# Design review: a nanobody against a Sutterella Trm112 family protein

Target, a Trm112 family protein from Sutterella: MTQRIPDFLVCPVCKGKLIAGKSEAAASPEELLCPACALAFPIQDGIPMMLAQDARKLSDEEAAKVKLEAERLSGKAPRPGQF

Starting nanobody: EVQLQESGGGLVQAGGSLRLSCAASGRTSSIYVFGWFRQAPGKEREFVAEILWLTGPTYYADSVKGRFTISRDNAKNTVYLQMNSLKPEDTAVYYCAALTVDNPNKSYWGQGTQVTVSS

Backbone model:
């Protein structure tokens, strides 16, 4: 667990859980990802931009990755270390 | 199809360090998890570390926590395993592995790189 998202931060479209997205060089998350809507909300100067108009649409492949990574992160998904 | 190639293995004294690399080629855009596993002679392959490619979380086996660090270089489609404070018990063939979104029932594996830690 490398990042916490406040419980009140949810996808503004579907109200679902968000996942932090982070590039390899970043010290902190750069986006909040909604797996259900396939949307990424930018974090600008530490402020999540939580409007649907600010979101970028994930490509089909990105969306598939986010969904599978979310399942692996959840307490209900197959455990890390299973290949 | 994804191909994985490990490098960086070798012989090192106990207490030393090594950095393993795993370069991916082929349909690398579909990879969502990279992992490192190891297998010592006569033992079952065991999980060492993994990294979730897009979101970044890392996971480690208890036996390596605090000593090993997995990291990634997205531009090179490469993952690394920095191994510090090596012990003779770390001696094994180390394998890189990947999971992909386009073939979720298949895991991809490299050929392995030998790490030998001498007393």

The nanobody's CDR loops meet a target helix carrying E61, K65, L68, E69, R72 and L73. Beside it, target F83 sits among binder V33, F37, A97, L99, S107 and W109. Numbering is sequential along each chain, with no antibody scheme.

All structures and binding changes here are computed predictions, and none is measured. Each candidate edits the template, the best binder so far.

## 1. L52->K

L52->K weakens predicted affinity. In CDR2, leucine lies against target E69, R72 and L73. Lysine hydrogen-bonds to the backbone of the first two but loses L73, as does binder P57. The new polar bonds apparently do not repay the lost hydrophobic contact.

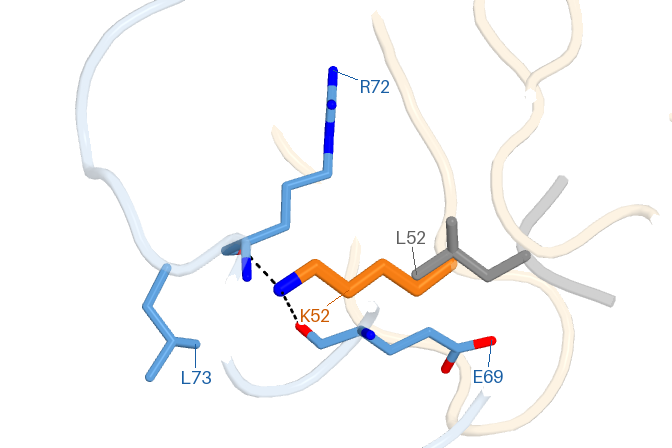
L52->K beside target E69, R72 and L73, with the old side chain gray, the new orange and target residues blue. In every panel, a dashed line is a polar contact in that particular model; the text goes by what most predictions agree on, which may be fewer bonds.

## 2. L99->Y and S107->H

L99->Y and S107->H, placed in the template, shift predicted binding unfavorably. Both original CDR3 residues touch target F83. Larger side chains may crowd that ring, but the model cannot place them reliably, so the cause stays open.

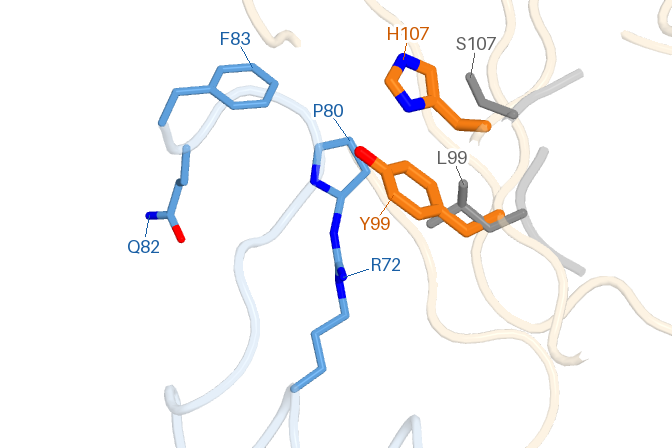
L99->Y and S107->H near target R72, P80, Q82 and F83.

## 3. W53->I

W53->I pushes predicted binding upward and enters the template. The CDR2 tryptophan only grazes target K65 and E69, whereas isoleucine's backbone hydrogen-bonds to E69. Neighboring binder L54 gains a backbone bond with target K22 and contact with target L33, although binder N74 loses its bond to target E24. Removing bulk plausibly lets the loop settle closer.

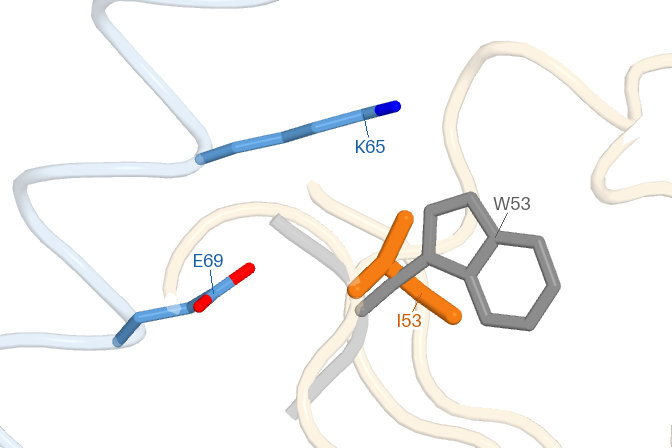
W53->I beside target K65 and E69.

## 4. I51->L

I51->L leaves predicted affinity about as it is. This CDR2 position goes from no stable contact to touching target E24, which also gains a bond to the backbone of binder R72. The additions bring no evident benefit, and the template stands.

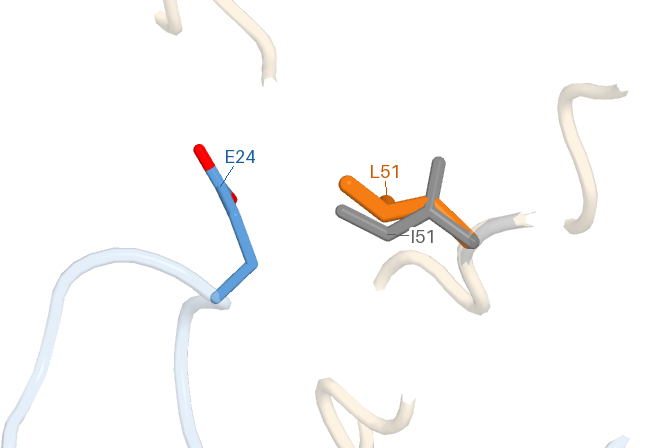
I51->L beside target E24.

## 5. S29->T and S30->G

S29->T and S30->G leave modelled binding roughly where it was, and neither is kept. In CDR1, threonine preserves serine's hydrogen bond to target E61 and its backbone bond to target K65, as suits another small hydroxyl residue. Position 30 stays peripheral.

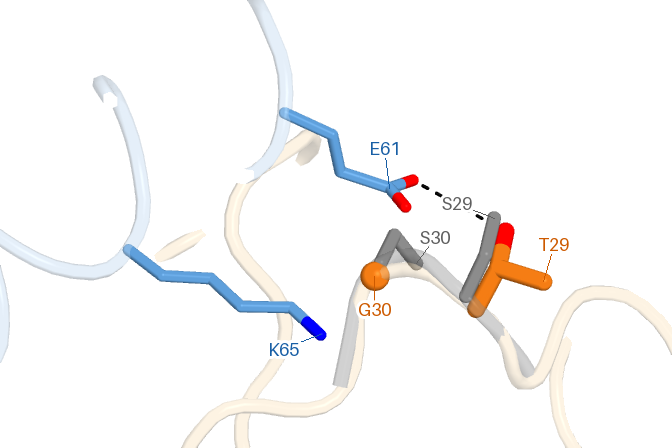
S29->T and S30->G beside target E61 and K65.

## 6. L52->R and V101->F

L52->R with V101->F pushes predicted binding sharply downward. L52 rests on target E69 and L73, and CDR3's V101 on target A64, K65 and L68. Neither replacement can be positioned with confidence. Both enlarge a side chain against the helix, and arginine may also repel target R72.

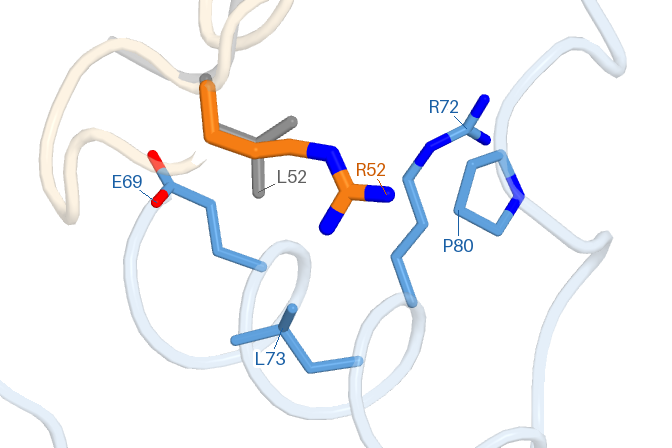
L52->R near target E69, R72, L73 and P80.

## 7. Y32->L and L54->W

Y32->L with L54->W greatly weakens predicted affinity. CDR1's Y32 covers target K65, L68 and E69, while L54 fits against target L33, K65 and V66. No dependable structure emerges, so lost aromatic surface at 32 and crowding at 54 are only possibilities.

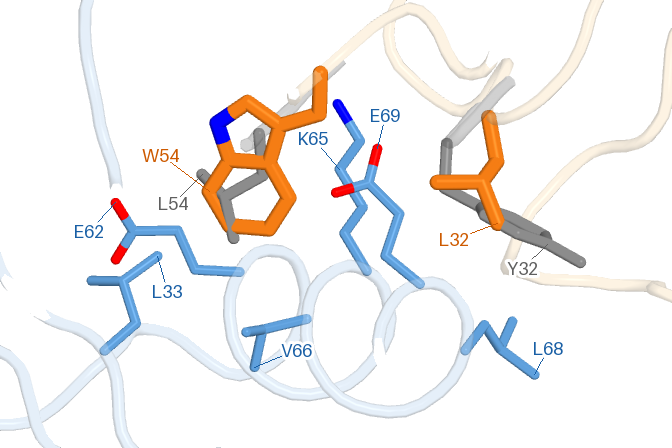
Y32->L and L54->W near target L33, K65, V66, L68 and E69.

## 8. Y32->T and V33->L

In the template, Y32->T and V33->L shift computed binding very unfavorably. Threonine trades packing against target E69 for a hydrogen bond, and leucine keeps valine's contacts with target R72 and F83. However, binder E50 loses target F83 and binder V101 loses target L68, suggesting that this CDR1 pair disturbs its neighbors.

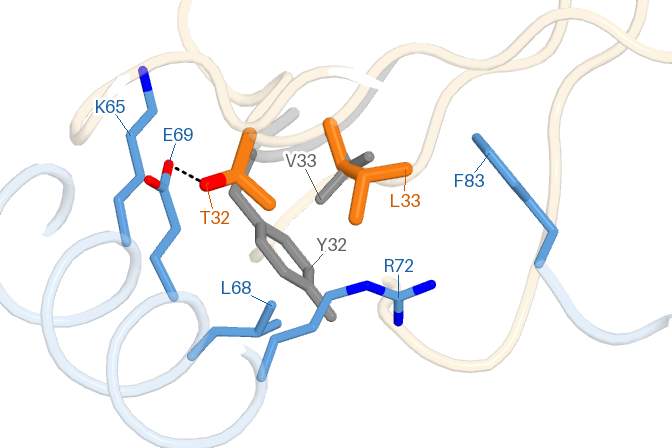
Y32->T and V33->L beside target K65, L68, E69, R72 and F83.

## 9. L54->V and T58->E

L54->V with T58->E moves predicted binding upward, and both CDR2 edits are kept. Valine retains the backbone bonds to target K22 and E69 while exchanging side-chain contact with target L33 for E69. Binder T55 also reaches target L73. Position 58 has no stable contact before or after, so valine is the likelier contributor, though it is not tested alone.

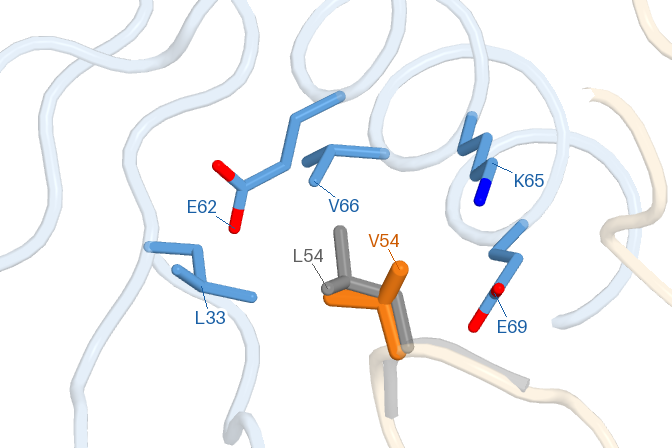
L54->V among target L33, E62, K65, V66 and E69.

## 10. S30->T and P57->I

S30->T with P57->I greatly improves predicted affinity, and both join the template. Position 30 still only brushes target E61 and K65. In CDR2, isoleucine keeps proline's contact with target L73, and binder Y59 joins it, while binder T55 loses packing against target A20, E69 and L73. Better hydrophobic cover of L73 or a freer backbone may help, but the edits' effects are not separated.

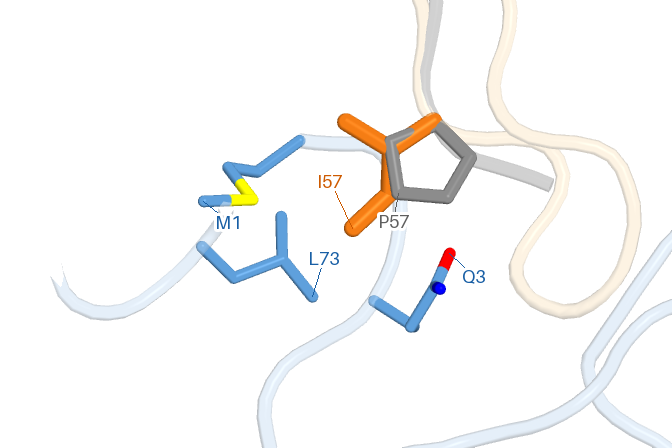
P57->I near target M1, Q3 and L73.

## 11. V54->K and T55->S

V54->K and T55->S, placed in the template, shift predicted binding very unfavorably. Lysine forms a salt bridge with target E62 but approaches the positive target R56. Serine keeps the bonds to target E69 yet, lacking threonine's methyl, loses target I19. Repulsion, lost packing or both could be responsible.

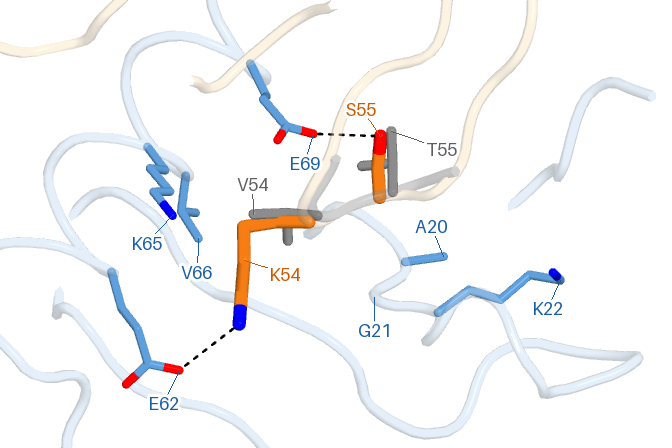
V54->K and T55->S near target K22, E62, K65, V66 and E69.

## 12. I53->W and A98->Y

I53->W with A98->Y drives modelled binding far down. The restored tryptophan keeps the backbone bond to target E69, but binder V54 loses its bond with target K22 and its packing against E69. CDR3 position 98 scarcely reaches target F83 either way. Candidate 3 suggests that tryptophan bears part of the cost.

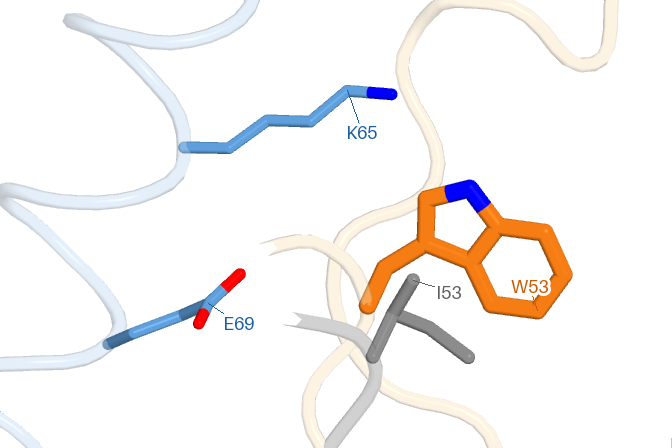
I53->W beside target K65 and E69.

## 13. A98->F

A98->F greatly weakens predicted affinity. Both side chains only skim target F83, so the contacts do not explain the loss. A ring here may disrupt the nanobody's own CDR3 packing, which would also fit the tyrosine result.

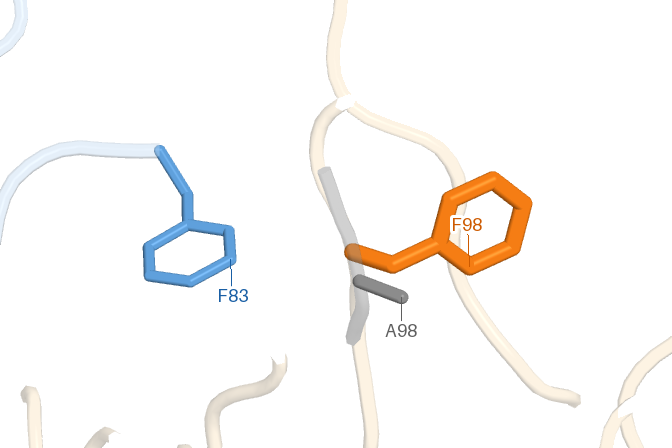
A98->F near target F83.

## 14. S29->I and L99->M

S29->I and L99->M shift the template's computed binding unfavorably. Isoleucine touches target E61 but cannot make serine's hydrogen bond to it. Methionine keeps target F83 and adds target P78, while the backbone bond with target K22 moves from binder V54 to T55. Lost polar pairing may outweigh the added contact.

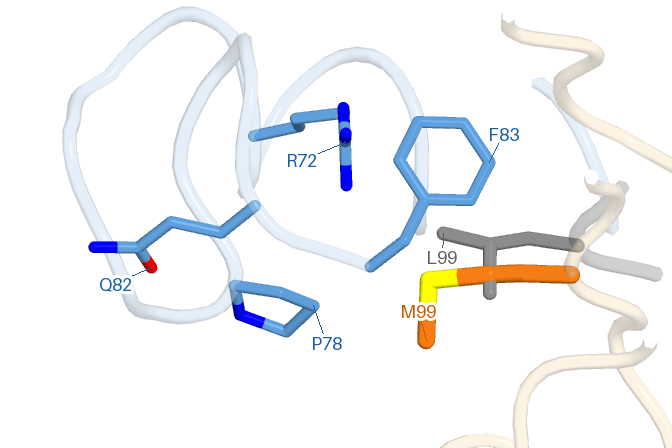
L99->M near target R72, P78, Q82 and F83.

## 15. V54->G

V54->G pushes predicted binding downward. Glycine keeps the backbone bond to target E69 but gives up packing against target K65, V66 and E69, and the target K22 bond passes to binder T55. Valine probably both fills this space and steadies the loop.

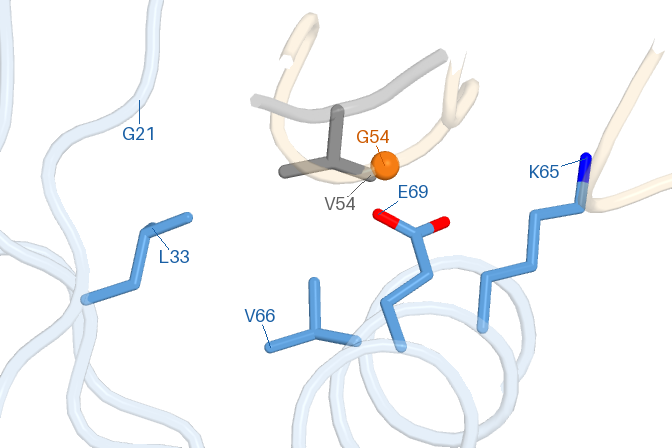
V54->G among target G21, L33, K65, V66 and E69.

## 16. V54->F

V54->F sharply weakens predicted affinity. The ring reaches target L33 and E62 and retains V66, but packing against target K65 and E69 disappears, along with the K22 backbone bond. Taken with glycine, this suggests a narrow preferred size range.

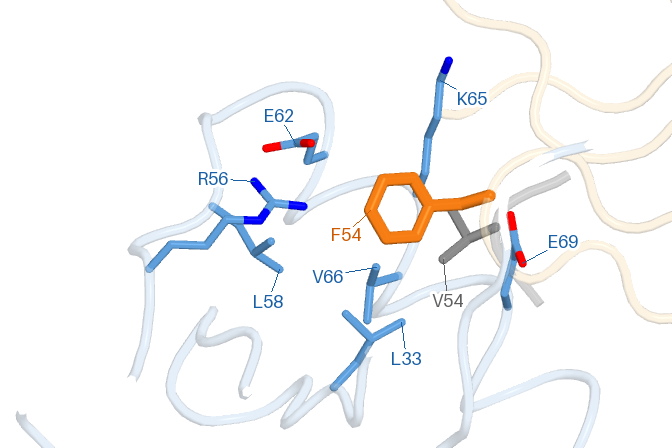
V54->F among target L33, E62, K65, V66 and E69.

## 17. I53->W and T55->I

In the template, I53->W and T55->I shift modelled binding very unfavorably. I55 touches target I19, V66 and E69 and takes the target K22 bond from binder V54, but has no hydroxyl to offer E69. W53 keeps its backbone bond to E69. Tryptophan is already disfavored there, so the hydroxyl's share is uncertain.

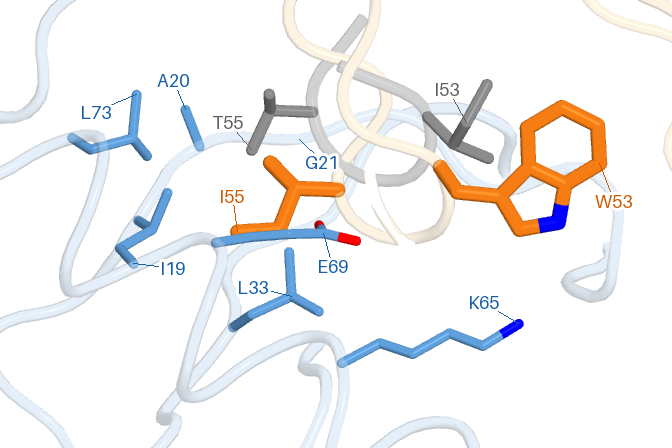
I53->W and T55->I near target I19, L33, K65, E69 and L73.

## 18. T55->A and I57->L

T55->A with I57->L sends predicted binding steeply downward. Alanine loses target I19 and the side-chain bond to target E69, and the target K22 bond again slips from binder position 54 to 55. Leucine contacts target Q3 instead of L73. Either edit could account for the drop.

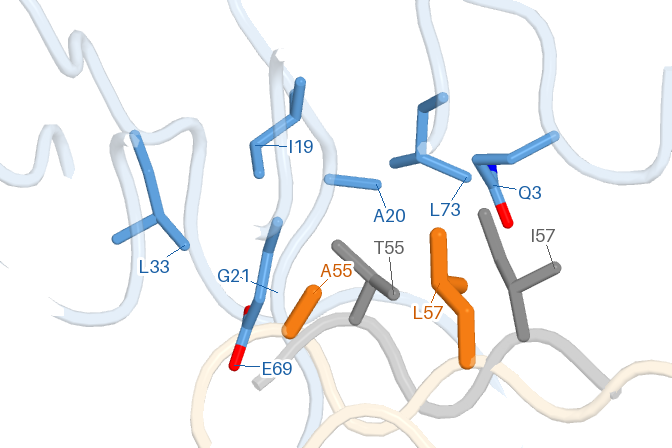
T55->A and I57->L near target Q3, I19, E69 and L73.

## What the target wants

The best design carries S30->T, W53->I, L54->V, P57->I and T58->E. It is predicted to bind far better than the start, with a confidently modelled interface.

Final nanobody: EVQLQESGGGLVQAGGSLRLSCAASGRTSTIYVFGWFRQAPGKEREFVAEILIVTGIEYYADSVKGRFTISRDNAKNTVYLQMNSLKPEDTAVYYCAALTVDNPNKSYWGQGTQVTVSS

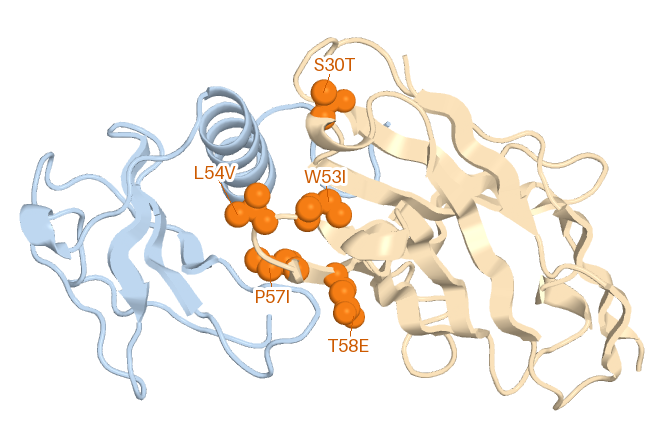
The final complex, with the target pale blue, the binder pale orange and changed side chains as orange spheres.

The predictions favor a CDR2 fitted closely around target E69, which bonds to the backbone of binder positions 53 to 55 and to T55's hydroxyl. They prefer isoleucine over tryptophan at 53, compact valine at 54 with its backbone paired to target K22, and hydrophobic L52 and I57 against target L73.

Elsewhere, favored designs keep a small hydroxyl residue at 29 for target E61, Y32 and V101 along the helix, and the largely hydrophobic pocket around target F83. Binder E50's salt bridge with target R72 persists, though no edit tests it.

The predictions disfavor lysine at 52, glycine at 54, and aromatic bulk at 53, 54 or 98. Replacing binder Y32, T55 or L99 also fares poorly, though only in paired edits. Added contacts alone are an unreliable guide, and side chains that preserve the loop's fit appear to matter more.